# Mutating a minibinder against a bacterial glyoxalase-like protein

Our target is a bacterial glyoxalase-like domain-containing protein.

Target sequence: MSRERDNRPKINMINIVIDCADAGIMADFYSKLLGWEWTHPQENGWSAITSPTGSVIAFQEVEGYEPPVWPWQPGKQGQMLHLDLCMNNLEEGVKHALECGATEASQQFFSTSRTMLDPSGHPFCIDTEDEEAEQ

Starting minibinder sequence: LRRLYLFYMMSLHHQGANLALQYMANGGGDMEAFLAELRRLLRNGVRAAARVARRQGASEEETARVARRLTRVADRVVREIEAVLRAQ

A model of the two together, with the target as the first chain:
């Protein structure tokens, strides 16, 4: 982004941090799910994985961690952020996620999307394109 | 334009699911009114995608194609939500 009026402070790095009870379990899960390298071993309640292009997802252990409530319920802490994984084949993506340690959420709506739960109970989505739309 | 399609395709699913979950959490009600509102909101999303496509330099033909693809997505999202709600 080249700007003639670029007085914005420089952002040298952006990480996404996911709260959890066990950062090792999370890094193991997501490194297998995404095929990213587990570059930062679990230490002092932290871990992180890194994509081939340098993007980082970190996992932060939180004292007294409780998973978000999903589906949403009034007065309960729900999800605030989630990952979307657009994949080529929904069935294969779901099978892969389950083998890595995910579970399926109880409420589902779509033939081209599946809501999953990671080992810490965070919802994430696996989506695929409409096959007819690709023609 | 593929990334724009993927973003809005996923956004339509998320908006649909969020609204359906709110409808269920509030005890349901007039399903026809809910589905009409859902279709209206998702159609607004398709128009937003078309505006972004034009802003990014897409041709009229490219914009129409992505809008058609997203309209099919929106229609399917509504149908699948309806099916789930009627099975509840």
């Amino acid at each position: 982004m080249s700007r003639e009026r670029d007085n914005r402070p420089k952002i040298n790095m952006i990480n996404i941090v996911i709260d959890c009870a066990d950062a090792g379990i999370m890094a193991d899960f997501y490194s297998k799910l995404l095929g990213w390298e587990w570059t930062h071993p679990q230490e002092n309640g932290w871990s992180a994985i890194t994509s081939p292009t340098g993007s980082v997802i970190a996992f932060q252990e939180v004292e007294g961690y409780e998973p978000p409530v999903w589906p949403w319920q009034p007065g309960k802490q729900g999800q605030m952020l989630h990952l979307d994984l657009c994949m080529n084949n929904l069935e294969e993506g779901v099978k892969h996620a389950l083998e890595c340690g995910a579970t399926e959420a109880s409420q589902q709506f779509f033939s081209t999307s599946r809501t999953m739960l990671d080992p810490s109970g965070h919802p994430f989505c696996i989506d695929t394109e409409d096959e007819e739309a690709e023609q | 334009l593929r990334r724009l399609y993927l973003f809005y395709m996923m956004s339509l699913h998320h908006q649909g699911a969020n609204l359906a979950l709110q409808y269920m959490a509030n005890g349901g009600g007039d399903m026809e009114a809910f589905l009409a509102e859902l279709r209206r909101l998702l159609r607004n999303g398709v128009r937003a995608a078309a505006r972004v496509a034009r802003r990014q330099g897409a041709s009229e033909e490219e914009t129409a194609r992505v809008a058609r693809r997203l309209t099919r997505v929106a229609d399917r999202v509504v149908r699948e939500i309806e099916a789930v709600l009627r099975a509840q």

Every structure and every change in binding we discuss is a computer prediction, not a measurement.

## 1. Mutant V84L

We begin on the binder's third helix, where V84 rests against the target's F109, and swap this valine for leucine. The predicted outcome is a loss of affinity.

Leucine still reaches F109, but other contacts slip: binder L21 leaves target W70, binder I81 leaves F109, and binder E80 stops packing against target S111. The larger side chain may be nudging its neighbors out of place. The starting design remains our best so far, which we will call the incumbent.

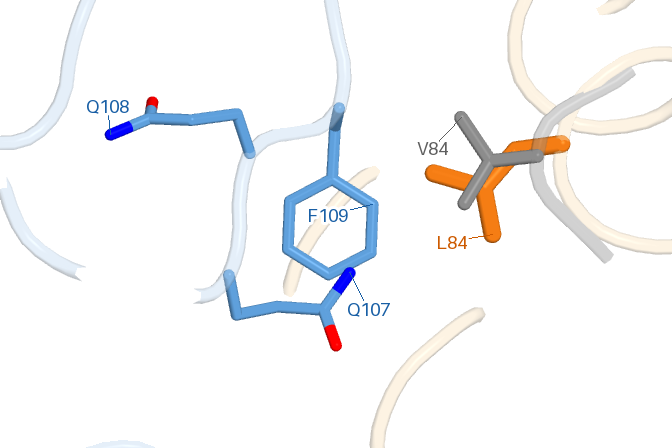
V84L beside target Q107, Q108 and F109, with the old side chain in gray, the new one in orange and target residues in blue. Only one of the repeated predictions is pictured each time, with dashes for its possible hydrogen bonds; the text counts only contacts that most of the models share.

## 2. Mutant E80T

On the same helix, binder E80 lies against target F110 and S111, and hydrogen-bonds to both the side chain and the backbone of that serine. If we give the binder threonine here, it will likely bind far worse.

Threonine keeps only the F110 contact. A few interactions come and go elsewhere, but the simplest reading is that this short side chain cannot reach S111 and so gives up both hydrogen bonds. We keep the glutamate.

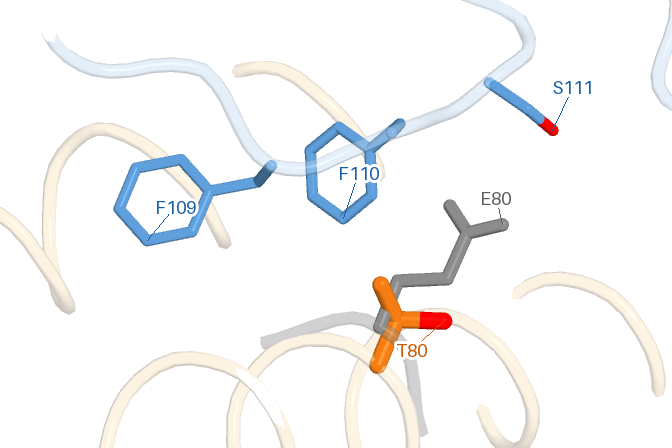
E80T with target F109, F110 and S111.

## 3. Mutant V77L

One turn back along the third helix, binder V77 touches the ring of target F110. We replace it with leucine. Our model suggests that V77L enhances recognition of the target.

Leucine meets the same ring, and its extra reach may give a snugger hydrophobic fit. Meanwhile, binder R76 gains a hydrogen bond to target S111 and binder M10 picks up target D84, although binder E80 loses its packing against S111. This mutant becomes the incumbent, and we carry L77 forward.

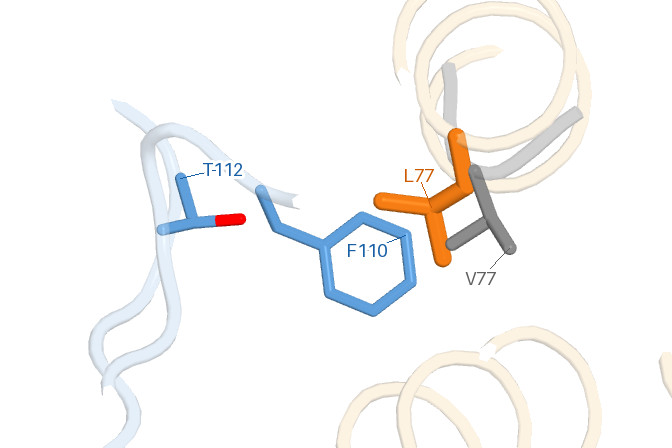
V77L with target F110 and T112.

## 4. Mutant R76Y

Next door, binder R76 hydrogen-bonds to target S111 and T112, and also leans on T112. Changing it to tyrosine is expected to weaken binding.

Tyrosine holds on to the S111 bond and still lies against T112, but the hydrogen bond to that threonine is gone. A flexible arginine with several donor groups probably serves two partners more easily than a rigid ring with one hydroxyl. Arginine stays.

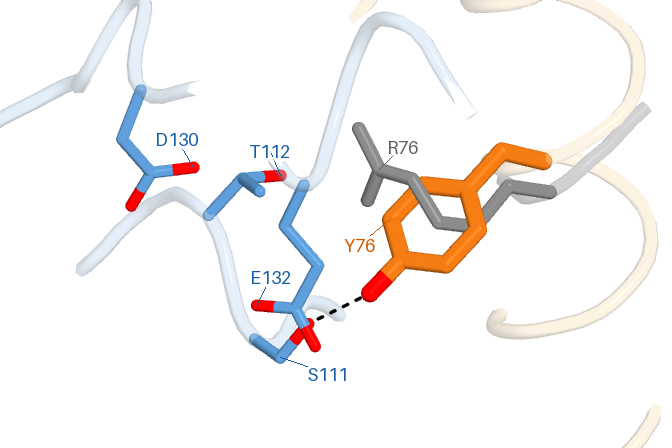
R76Y with target S111, T112, D130 and E132.

## 5. Mutant E80L

We return to binder E80, with its contact to target F110 and its two hydrogen bonds to target S111, and try leucine. With E80L, predicted binding comes out far weaker than for the incumbent.

The model cannot place this mutant on the target with any confidence, so we have no new contacts to inspect. Leucine's side chain cannot form hydrogen bonds, which plausibly costs the binder its hold on S111. We discard the mutation.

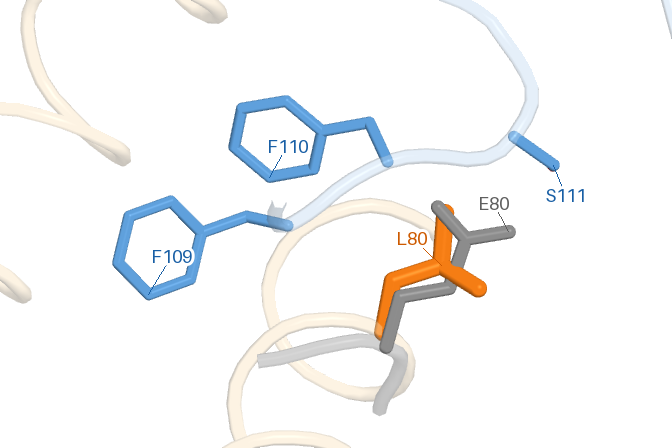
E80L with target F109, F110 and S111.

## 6. Mutant M10L

Now to the binder's first helix, where M10 lies across D84, C86 and D127 on the target's strands. We substitute leucine, and the predicted effect on binding is essentially nil.

Of those three partners, leucine keeps only D127. Binder H13 also loses touch with target S113, and binder H14 with target C125. Apparently these particular contacts add little. With nothing gained, we keep methionine.

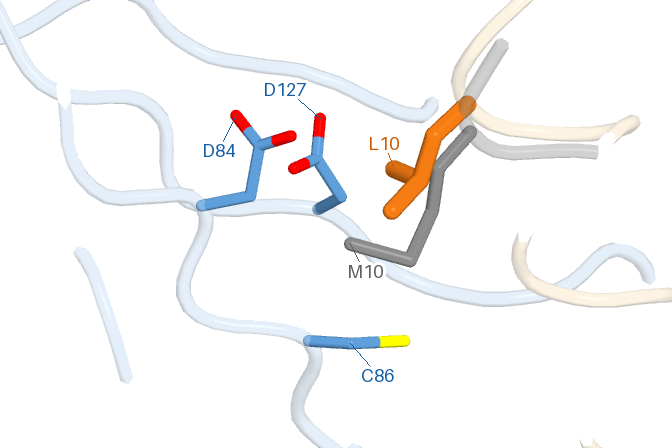
M10L with target D84, C86 and D127.

## 7. Mutant R47D

Binder R47 sits on the second helix and has no lasting contact with the target. R47D reverses its charge. The predicted outcome is no real change in affinity.

Aspartate finds no partner on the target either, so the position is probably too far from the interface for its charge to matter. The incumbent stands.

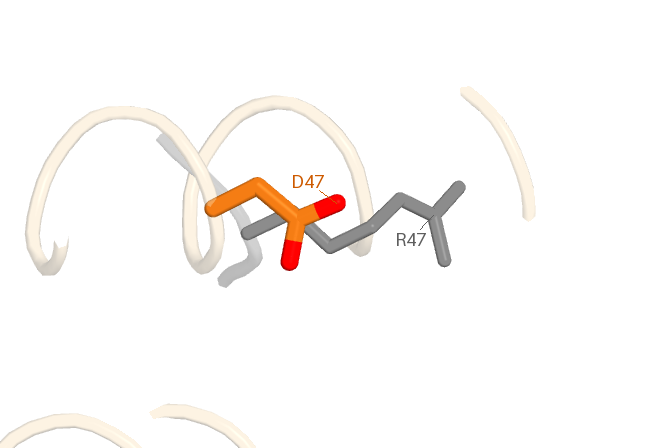
R47D, with no target residue near enough to be drawn.

## 8. Mutant L21I

Back on the first helix, binder L21 nestles against target W70, P71 and F109. If the binder is given isoleucine instead, it will likely bind much as before.

Isoleucine keeps all three partners and adds target W72. The two isomers are similarly hydrophobic, and this patch of rings seems indifferent to where the side chain branches. We stay with leucine.

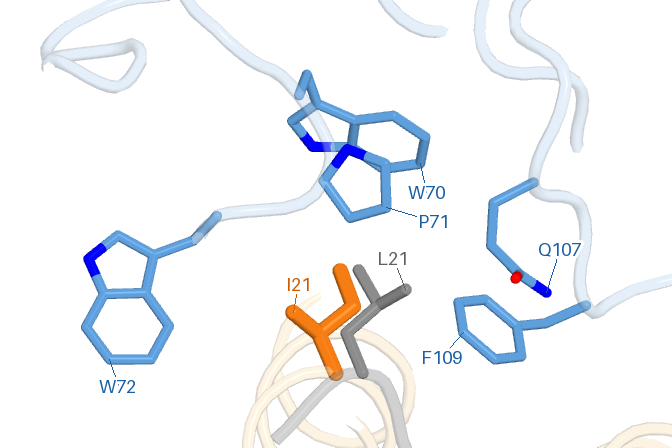
L21I with target W70, P71, W72, Q107 and F109.

## 9. Mutant V84I

Here we revisit binder V84, the third-helix valine against target F109, and add a single carbon to make isoleucine. Our model suggests that V84I hinders recognition of the target.

The F109 contact survives, but binder R76 loses its hydrogen bond to target S111. As with leucine, a larger residue keeps its own partner while something slips elsewhere. We can infer that extra bulk here disturbs how the helix sits, and we retain valine.

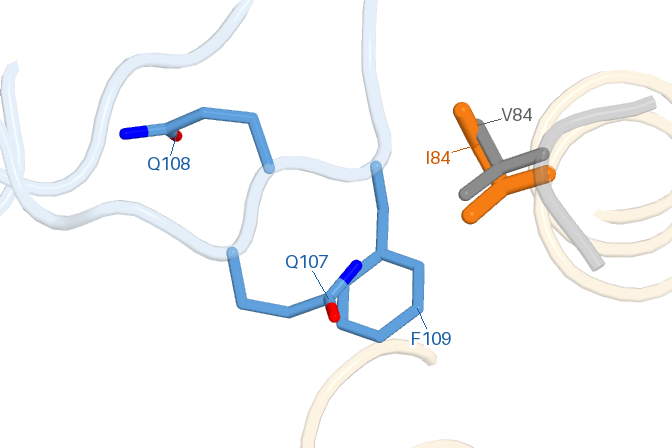
V84I with target Q107, Q108 and F109.

## 10. Mutant E80W

What about tryptophan in place of binder E80, the glutamate that touches target F110 and hydrogen-bonds twice to target S111? E80W is expected to weaken binding severely.

The big ring spreads over target F110, S111 and T112, yet makes neither of the glutamate's hydrogen bonds. It also seems to displace binder R76, which loses its bonds to S111 and T112 and its packing on T112. Covering more surface apparently cannot replace that polar network, so E80 stays.

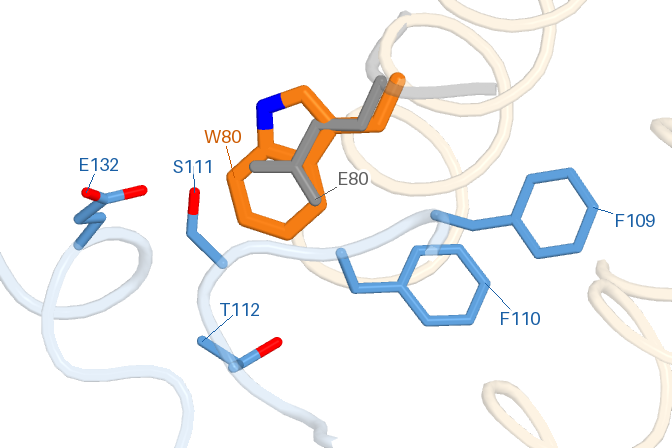
E80W with target F109, F110, S111, T112 and E132.

## 11. Mutant R2K

At the start of the first helix, binder R2 forms a salt bridge with target E129. We exchange it for lysine. With R2K, computed binding comes out about equal to the incumbent's.

Lysine preserves the positive charge but only grazes E129. The salt bridge may be worth little, as is common where ion pairs are exposed to water. We leave the arginine in place.

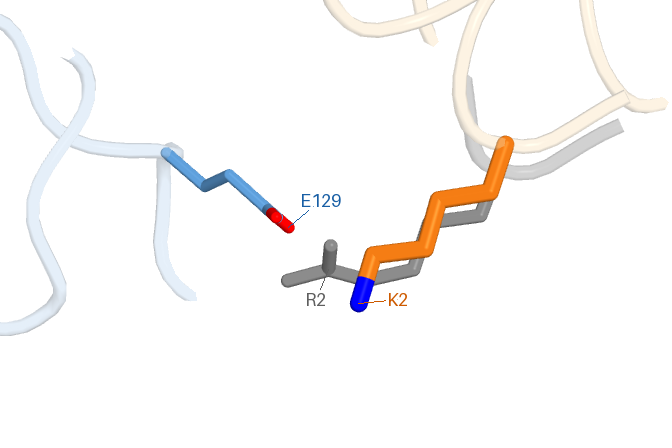
R2K with target E129.

## 12. Mutant H14D

Binder H14, midway along the first helix, packs against target H82, D84 and C125 and hydrogen-bonds to D84. We put an aspartate there. The model judges this mutation favorable for binding.

D14 gives up the old contacts and forms a hydrogen bond to target H82, while binder L21 gains a contact with target Q107. Notice that the new carboxylate lies close to target D84 and D127, where we would expect repulsion. The H82 bond or the smaller side chain may outweigh that, but the contacts do not fully explain the result. Our new incumbent carries both L77 and D14.

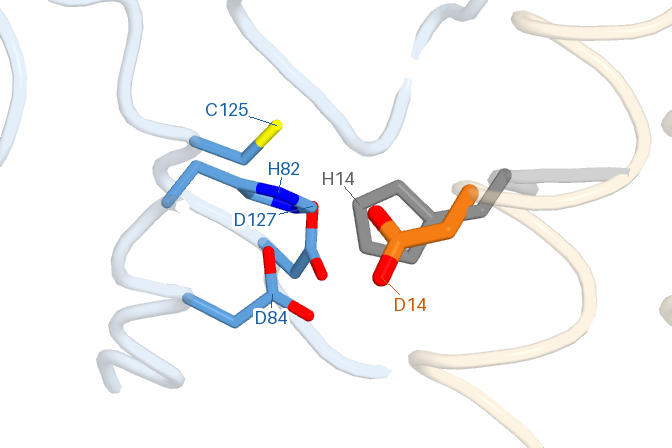
H14D with target H82, D84, C125 and D127.

## 13. Mutant Y5Q

Binder Y5, early in the first helix, lays its ring against target E129. We turn it into glutamine. The predicted outcome is practically unchanged affinity.

Glutamine hardly reaches E129. As at binder position 2, loosening the hold on this target glutamate seems to cost little. We keep tyrosine.

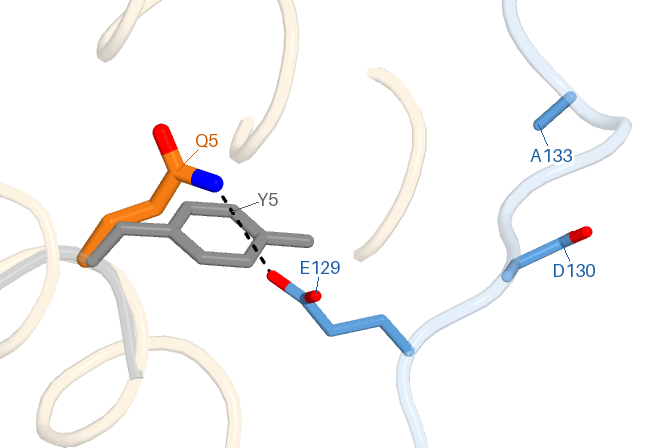
Y5Q with target E129, D130 and A133.

## 14. Mutant H13F

Also on the first helix, binder H13 contacts target F110, T112 and S113, with a hydrogen bond to T112. Give the binder phenylalanine here, and it will likely bind about the same.

The hydrogen bond disappears, but the new ring keeps all three neighbors and adds target D127. Binder M9 now touches target T128, and binder D14 is no longer close to D127. These gains may simply balance the lost bond. Histidine stays.

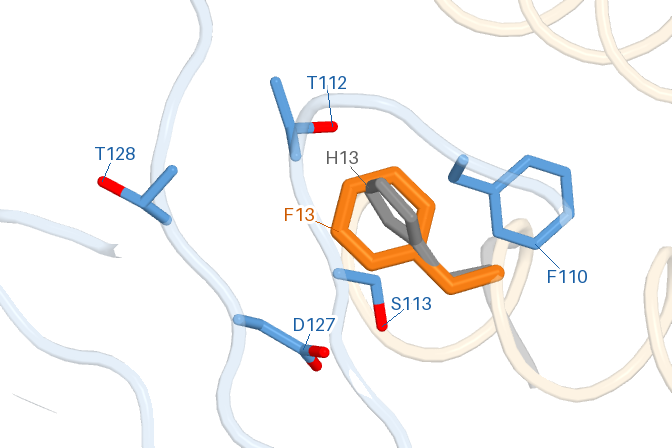
H13F with target F110, T112, S113, D127 and T128.

## 15. Mutant R69I

On the third helix, binder R69 makes salt bridges with target E129 and E134 and rests against E134. We replace it with isoleucine. Our model suggests that R69I has little effect on recognition of the target.

Both salt bridges go, and isoleucine settles against target A133 and E134. Either the new packing compensates, or the bridges contribute little to begin with. The incumbent is unchanged.

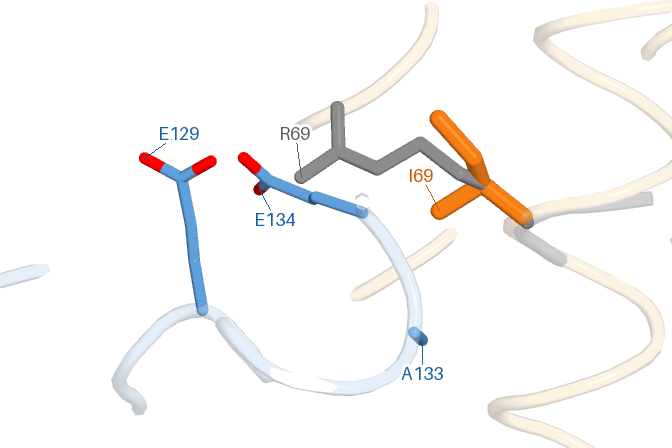
R69I with target E129, A133 and E134.

## 16. Mutant L21A

In the incumbent, binder L21 on the first helix touches target W70, P71, Q107 and F109. We trim it to alanine. L21A is expected to leave binding roughly as it is.

Alanine only brushes P71 and F109. Taken with the isoleucine mutant, this suggests that position 21 contributes less than its many neighbors imply, though the contacts do not tell us why. We keep leucine.

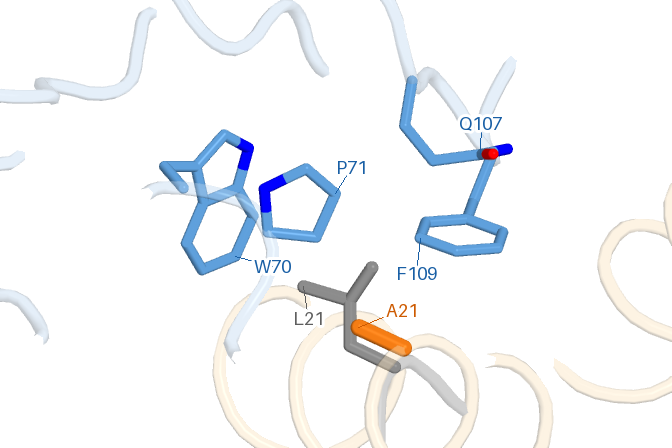
L21A with target W70, P71, Q107 and F109.

## 17. Mutant E80N

Binder E80 still lies against target F110 and makes its two hydrogen bonds to target S111. This time we try asparagine. With E80N, modelled binding comes out weaker than for the incumbent.

Asparagine touches F110 but bonds to neither part of S111. It is polar, but shorter than glutamate and uncharged, so polarity alone appears insufficient. The drop is milder than with threonine, leucine or tryptophan, although those were made in earlier incumbents. Glutamate stays.

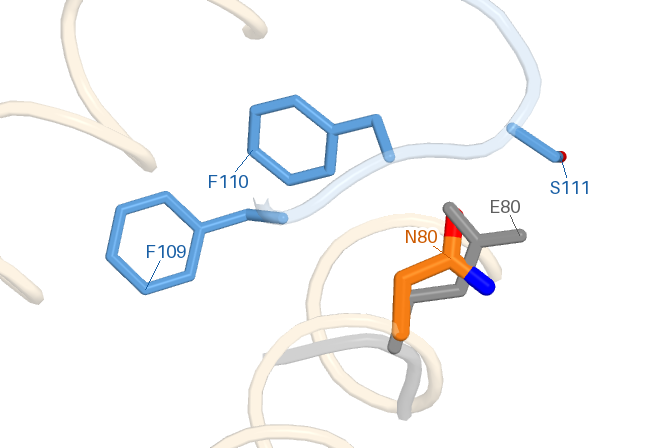
E80N with target F109, F110 and S111.

## 18. Mutant R69K

We come back to binder R69, with its salt bridges to target E129 and E134, and substitute lysine. The predicted effect on binding is negligible.

Lysine forms neither bridge and makes only glancing contact with target A133 and E134. Since isoleucine is tolerated too, the likelier reading is that these salt bridges are dispensable. We keep arginine.

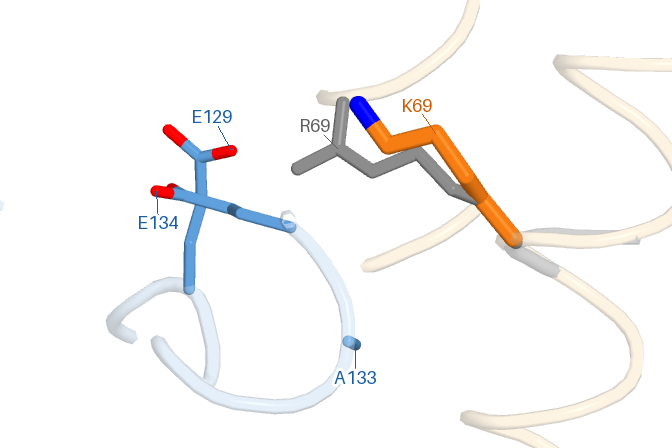
R69K with target E129, A133 and E134.

## What this target wants from a binder

Our best design carries two mutations, V77L and H14D. It is predicted to bind far better than the starting design, with a confidently modelled interface.

Final sequence: LRRLYLFYMMSLHDQGANLALQYMANGGGDMEAFLAELRRLLRNGVRAAARVARRQGASEEETARVARRLTRVADRLVREIEAVLRAQ

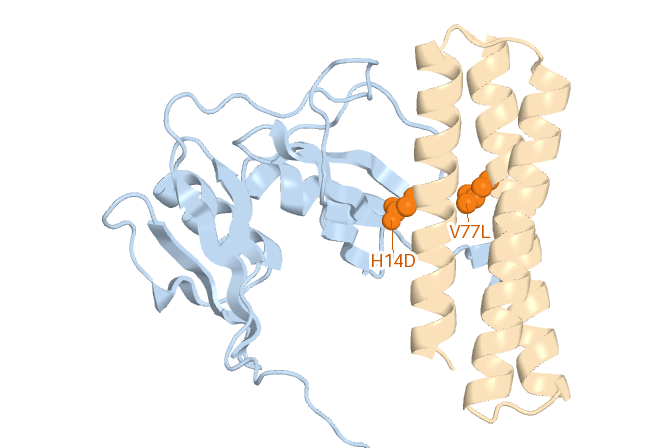
The final complex, with the target in pale blue, the binder in pale orange and the side chains that differ from the start as orange spheres.

So what do the predictions favor? Above all, they favor a close fit between the binder's third helix and the target loop from F109 to T112. Binder position 80 wants glutamate, hydrogen-bonded to the side chain and backbone of target S111. Position 76 prefers arginine to tyrosine, probably because it bonds to both S111 and T112. Hydrophobic size matters alongside them: leucine beats valine at binder position 77, against target F110, while valine beats leucine and isoleucine at binder position 84, against target F109.

On the first helix, the predictions favor aspartate over histidine at binder position 14, bonded to target H82 despite the acidic neighbors. Binder positions 2, 5, 10, 13, 21, 47 and 69 each tolerate the single mutations tried, and the contacts with target E129 and E134 appear individually expendable.

The changes to avoid, by these predictions, are replacing binder E80, giving up the hydrogen bonds of binder R76, and adding bulk at binder position 84.